Substitutions in a nanobody against an ATP synthase subunit

The target is the ATP synthase F1 complex delta/epsilon subunit N-terminal domain-containing protein from unclassified Candidatus Bipolaricaulota.

Target sequence: MDVRLIAADREVFSGEAKALYARGVEGWFGILPGHAPAAFALEDAPLRVVTDSGERTFQVKAGVVHVRRDGVVILADEVSQGA

Starting nanobody, numbered sequentially along the chain: QVQLVESGGGLVQAGDSLRVSCAGSGFTFSRYVMGWFRQAPGKEREFVASIFGISYTIYADSVRGRFTISRDNAESMMYLQMNSLKPEDTAVYYCAAVDPSAPSFQSPEEYDYWGQGTQVTVSS

Predicted complex (target, then binder):
Amino acid sequence: MDVRLIAADREVFSGEAKALYARGVEGWFGILPGHAPAAFALEDAPLRVVTDSGERTFQVKAGVVHVRRDGVVILADEVSQGA
Amino acid sequence: QVQLVESGGGLVQAGDSLRVSCAGSGFTFSRYVMGWFRQAPGKEREFVASIFGISYTIYADSVRGRFTISRDNAESMMYLQMNSLKPEDTAVYYCAAVDPSAPSFQSPEEYDYWGQGTQVTVSS
């Protein structure tokens, strides 16, 4: 599934992913290919993107995940990675 | 008090270009999805384009390839560059803002804040 992670000031990640794991208001959840269209407000917590080449972890502030038929878009005020 | 103020509308000929602008105040501009909508006489308000950040853009099919949305978060400005204008683009153009958590950025009923509009008239 195609994933875009977009902060207010830049696009942080764009690529194909096998899975997305994040923390929403009701706890941890995952998005896999074929997930129905939905939107999820995120807690300020790690966002994990699993790709064929490995796992990327991002720290997301004020984020929202939008699951669409053509892919997943994550919109956030701020995004950071490890140093 | 949130304000959105459009400017740059006018009368142009078919094939011309025109740039409309939206100035935002009273809110943290960079946190919002910004959108352009338009309403022709006797028609419902329709989606034109939306933007989050500097790169996440959505366009209505009728304007794709002709119109370009952009924004300057430091100046709290949004823009719509309209090229190859047609008489059917004649409308009042509205600036609008919505929280990124809204389920759709293309539906006018989801938008929280609206400007008063700027008239764009394209003569044949």

All structures and binding outcomes here are computed predictions, not laboratory measurements.

Q: Should the binder's Y56R variant be considered a downgrade from the starting design?

A: Yes, a large predicted downgrade. Tyr56 rests against target Ile6, Val73 and Leu75 and hydrogen-bonds to target Arg68, whereas the variant cannot be reliably placed. Arginine probably suits neither the hydrophobic patch nor the nearby positive charge. The starting design remains the incumbent, the best so far.

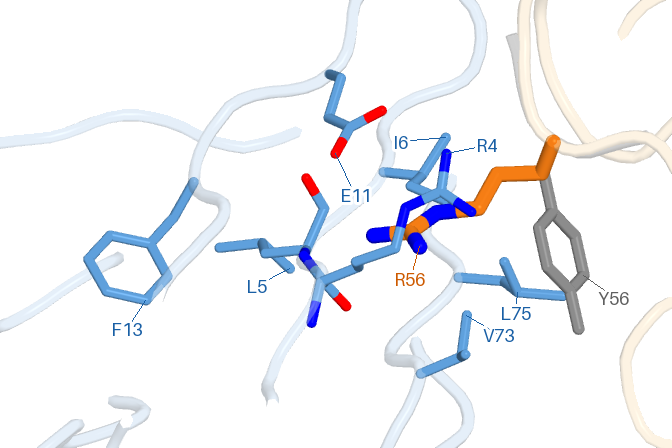
Y56R overlaid on the earlier pose near target Ile6, Val73 and Leu75, with the old side chain gray, the new orange and target residues blue. Here and below, any dashes link polar atoms that lie close in one sampled model; the text goes by what most predictions agree on, which may be fewer bonds.

Q: How would binding shift if the binder took on S55R and A102N?

A: It is predicted to weaken sharply. Ser55 hydrogen-bonds to target Glu11 and makes a backbone hydrogen bond with target Arg4, while Ala102 only grazes target His66. Ser55 has more to lose, but the variant's pose is uncertain and neither substitution is isolated.

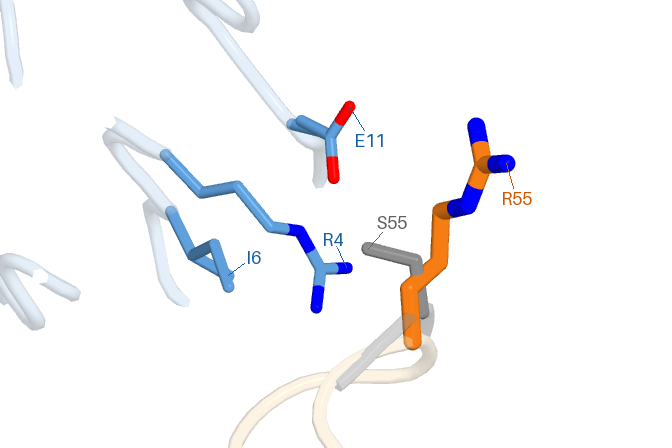
S55R beside target Arg4, Ile6 and Glu11.

Q: If I introduce S30R, F52Y, S55F and I58Y, does binding go down?

A: Yes, predicted binding drops steeply. Arg30 gains a salt bridge to target Asp77, and Tyr52 bonds to the backbone of target Ala76 but leaves Ile6 and Ala8. Phe55 trades serine's hydrogen bonds for contact with target Arg10, and Tyr58 finds no lasting partner. The lost bonds may matter, though the effects cannot be separated.

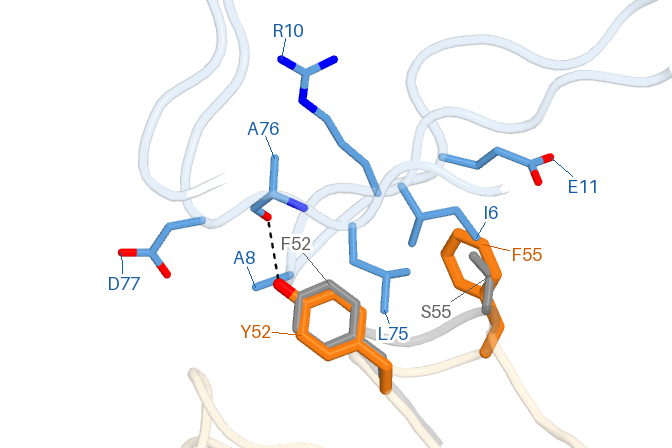
F52Y and S55F near target Arg10, Glu11, Leu75 and Ala76.

Q: Does G53N weaken or strengthen binding?

A: It greatly weakens predicted binding. Binder Gly53 brushes target Ala7 and Ala8, and asparagine leaves no dependable pose. The loop may need glycine's small size or backbone freedom.

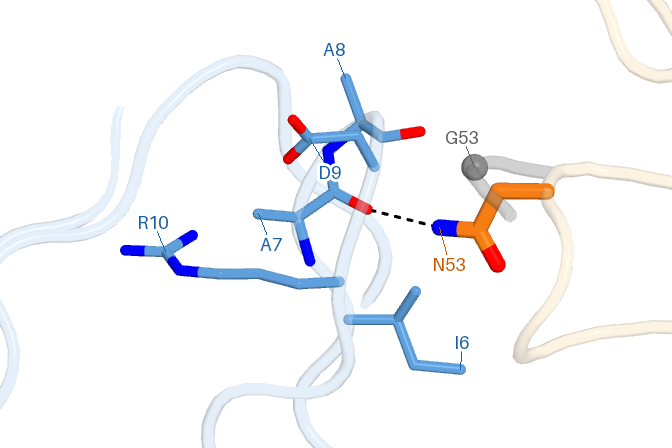
G53N beside target Ala7 and Ala8.

Q: For the F52V variant, what is the direction of any change in binding?

A: Downward: modelled binding deteriorates badly. Binder Phe52 lies against target Ile6, Ala8 and Leu75. With valine the complex is uncertain, plausibly because a short side chain cannot span that hydrophobic surface.

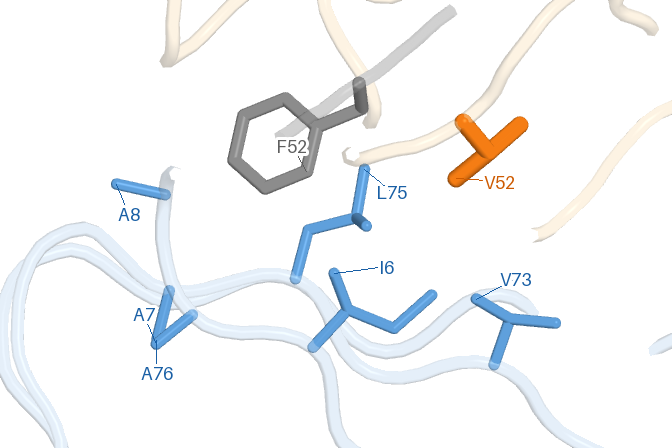
F52V near target Ile6, Ala8 and Leu75.

Q: Should the G53E variant count as a downgrade from the incumbent?

A: Yes, a severe one in the prediction. Glycine's light contact with target Ala7 and Ala8 again gives way to an unreliable pose. Since neutral asparagine also fails, crowding or backbone strain seems likelier than charge alone.

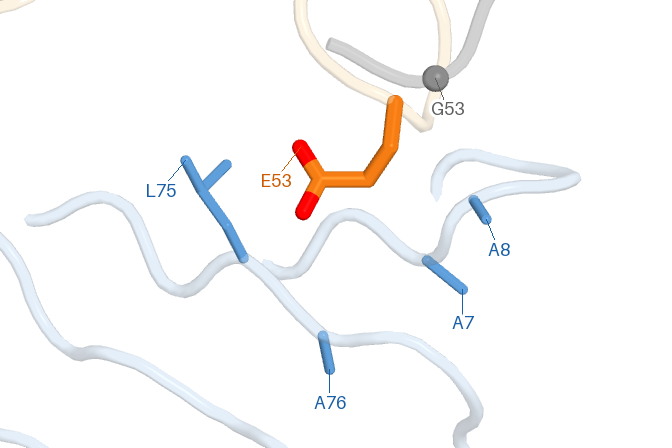
G53E overlaid on the earlier pose near target Ala7 and Ala8.

Q: How would binding shift with S30R alone?

A: It is predicted to strengthen. Ser30 scarcely reaches target Ala8, while the longer arginine rests against it and forms a salt bridge with target Asp77, already a partner of binder Arg31. A helpful substitution can thus hide in a losing combination, as this one does earlier. This variant becomes the incumbent.

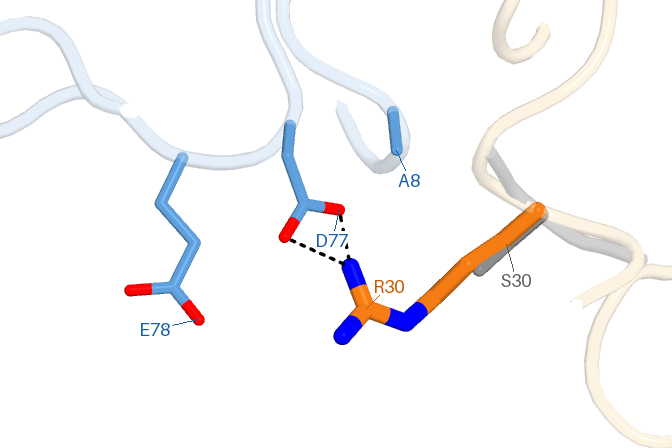
S30R near target Ala8, Asp77 and Glu78.

Q: If I introduce F52W and Y56R, does binding go down?

A: Yes, computed binding falls a long way. Both original rings touch target Ile6 and Leu75, and their replacements yield no trustworthy complex. Y56R is already damaging alone, so this says little about tryptophan.

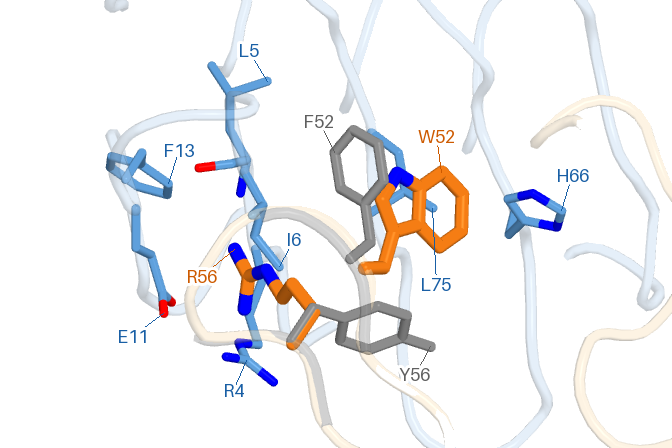
F52W and Y56R overlaid on the earlier pose near target Ile6 and Leu75.

Q: Do R31K and Y56T together weaken or strengthen binding?

A: They weaken predicted binding greatly, leaving the pose unresolved. Lysine keeps the charge that Arg31 offers target Asp77, but threonine lacks the ring that covers target Ile6, Val73 and Leu75. That makes Y56T the likelier cause, though an unproven one.

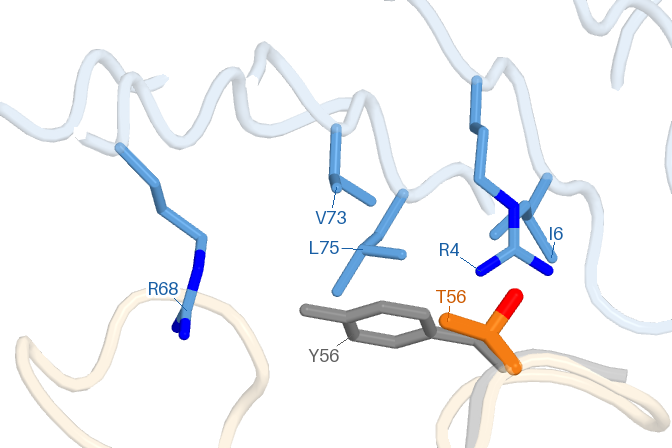
Y56T overlaid on the earlier pose near target Ile6, Val73 and Leu75.

Q: For the variant with Y56F and I58E, which way does binding move, if at all?

A: Upward: predicted binding improves. Phe56 keeps tyrosine's contacts with target Ile6, Val73 and Leu75, so the hydroxyl appears dispensable. Ile58 has no stable partner, whereas Glu58 forms a salt bridge with target Arg68. That pairing may explain the gain, but neither substitution is tested alone. Both join the incumbent.

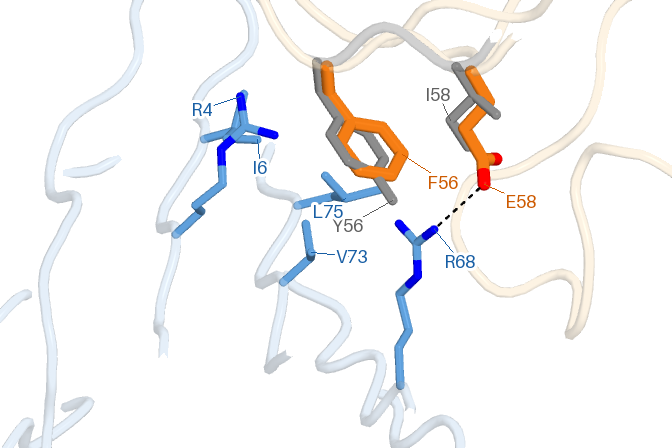
Y56F and I58E near target Ile6, Arg68, Val73 and Leu75.

Q: Is the variant with F52Y and D112A a downgrade from the incumbent?

A: No, the prediction is essentially a lateral move. Tyr52 retains contact with target Ala8, Leu75 and Ala76 and adds a hydrogen bond to the Ala76 backbone, perhaps offset by losing Ile6. Binder position 112 has no persistent contact either way. The incumbent stays.

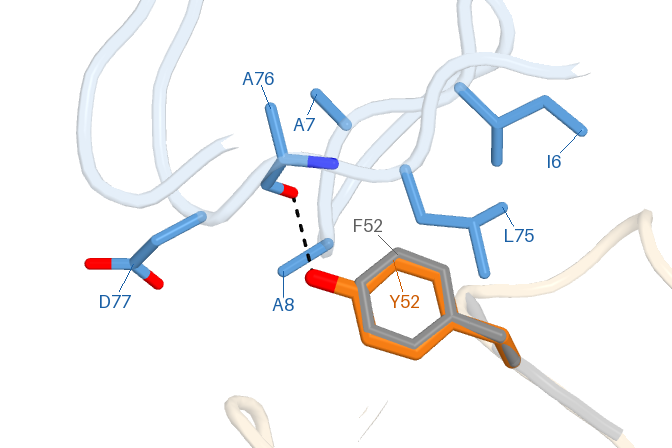
F52Y near target Ile6, Ala8, Leu75 and Ala76.

Q: How would binding shift if the binder took on G53R and F105Y?

A: It would be expected to weaken drastically. Gly53 skims target Ala7 and Ala8, Phe105 leans on target His66 and Leu75, and the variant has no convincing placement. Losing glycine could suffice, given the earlier results, so Tyr105 cannot be judged.

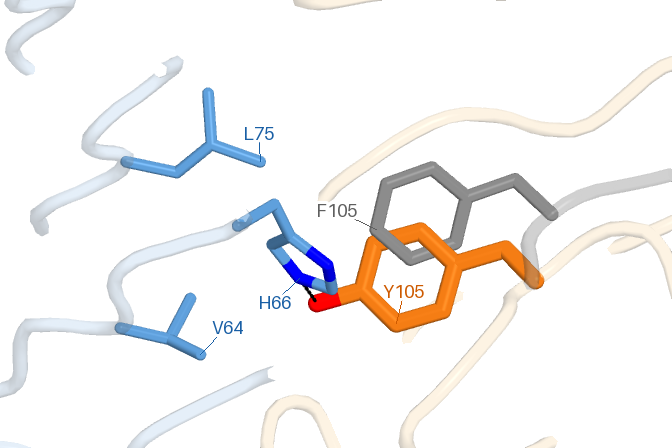
F105Y near target Val64, His66 and Leu75.

Q: If I introduce F52Y, P100T, P103A and D112A, does binding go down?

A: No, predicted binding goes up. Tyr52 again exchanges contact with target Ile6 for a bond to the Ala76 backbone. Thr100 preserves proline's backbone hydrogen bond with target His66 and its contact with Leu75. Ala103 loses a faint touch on target His66, and position 112 stays unengaged.

Since F52Y with D112A is about neutral, the proline substitutions probably contribute, perhaps by letting the CDR3 loop relax, though the contacts do not explain the gain. All four enter the incumbent.

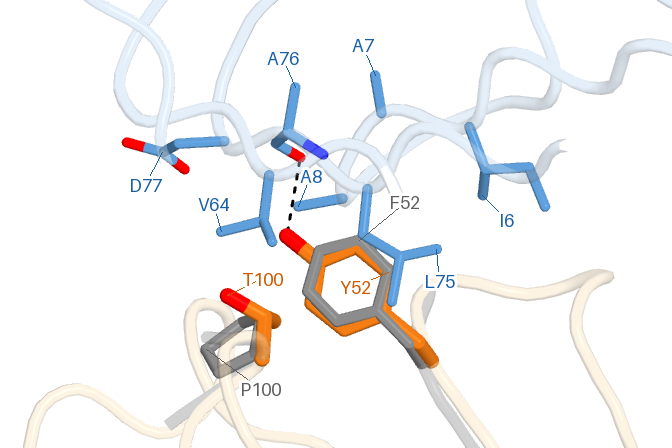
F52Y and P100T near target Ala8, Val64, Leu75 and Ala76.

Q: Do Y52I, I54V, S55A and S101Y weaken or strengthen binding?

A: They weaken modelled binding severely, and no clear pose emerges. In the incumbent, Tyr52 covers target Ala8, Leu75 and Ala76, Ile54 meets target Arg10, Ser55 bonds to target Arg4 and Glu11, and Ser101 grazes target Val64 and His66. Removing the ring at 52 or the hydroxyl at 55 could be costly, but neither is isolated.

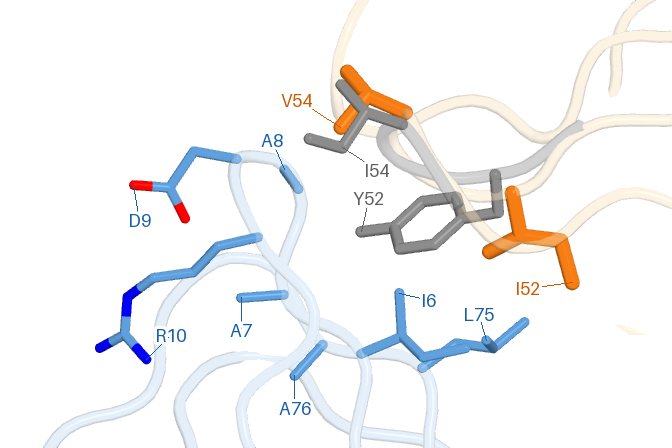
Y52I and I54V overlaid on the earlier pose near target Ala8, Arg10 and Leu75.

Q: For the S55T variant, what is the direction of any change in binding?

A: No real change is predicted. Threonine, also small and hydroxyl-bearing, preserves serine's hydrogen bonds with target Arg4 and Glu11. Its added packing against Glu11 brings no evident benefit, so the incumbent keeps Ser55.

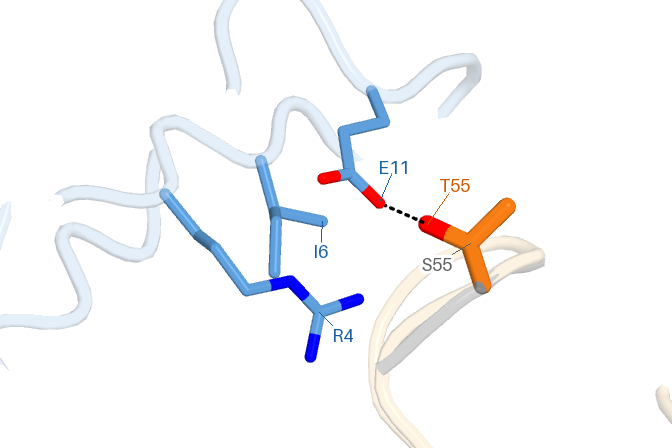
S55T beside target Arg4, Ile6 and Glu11.

Q: Should the variant with F56L and E58D be considered a downgrade?

A: Yes, a large predicted downgrade. Leu56 still touches target Ile6, Val73 and Leu75, and Asp58 keeps the salt bridge to target Arg68. However, position 56 loses contact with Arg68, and binder Tyr52 no longer packs against target Ala76. The shorter side chains may fit less snugly despite similar chemistry, and neither is kept.

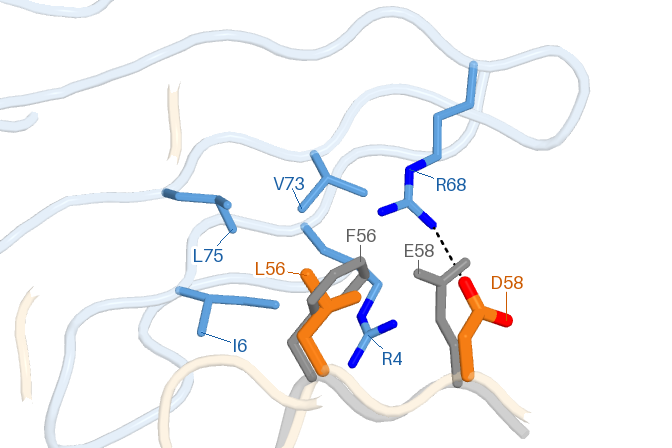
F56L and E58D near target Ile6, Arg68, Val73 and Leu75.

The best design overall carries S30R, F52Y, Y56F, I58E, P100T, P103A and D112A. It is predicted to bind far better than the start, with a confidently modelled interface.

Final sequence: QVQLVESGGGLVQAGDSLRVSCAGSGFTFRRYVMGWFRQAPGKEREFVASIYGISFTEYADSVRGRFTISRDNAESMMYLQMNSLKPEDTAVYYCAAVDTSAASFQSPEEYAYWGQGTQVTVSS

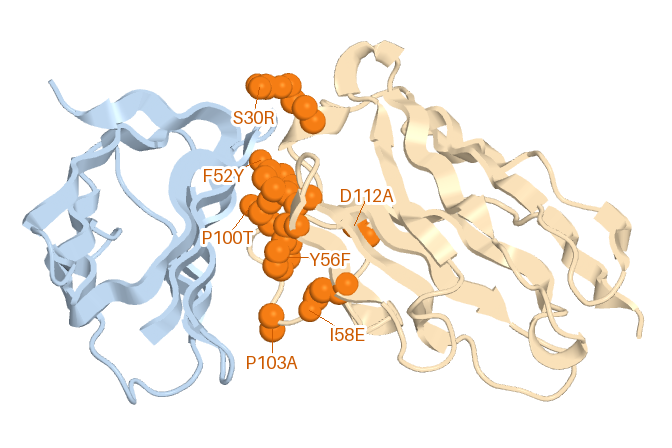
The final complex, with the target pale blue, the binder pale orange and side chains that differ from the start as orange spheres.

The predictions favor aromatic rings at binder positions 52 and 56, covering the target's hydrophobic surface of Ile6, Ala8, Val73, Leu75 and Ala76. Around these they favor complementary charges: arginines at 30 and 31 for target Asp77, and glutamate at 58 for target Arg68. Position 55 suits serine or threonine, bonding to target Arg4 and Glu11. Binder Thr100 and Phe105 engage target His66 and Leu75, Ile54 meets target Arg10, and framework Asn73 bonds to the backbone of target Ala8, though none of these is tested alone.

The predictions argue against replacing binder Gly53, putting non-aromatic side chains at 52 or 56, or shortening 56 and 58 together. Bulky or hydroxyl-free residues at 55 also look unfavorable, although that evidence comes only from combined substitutions.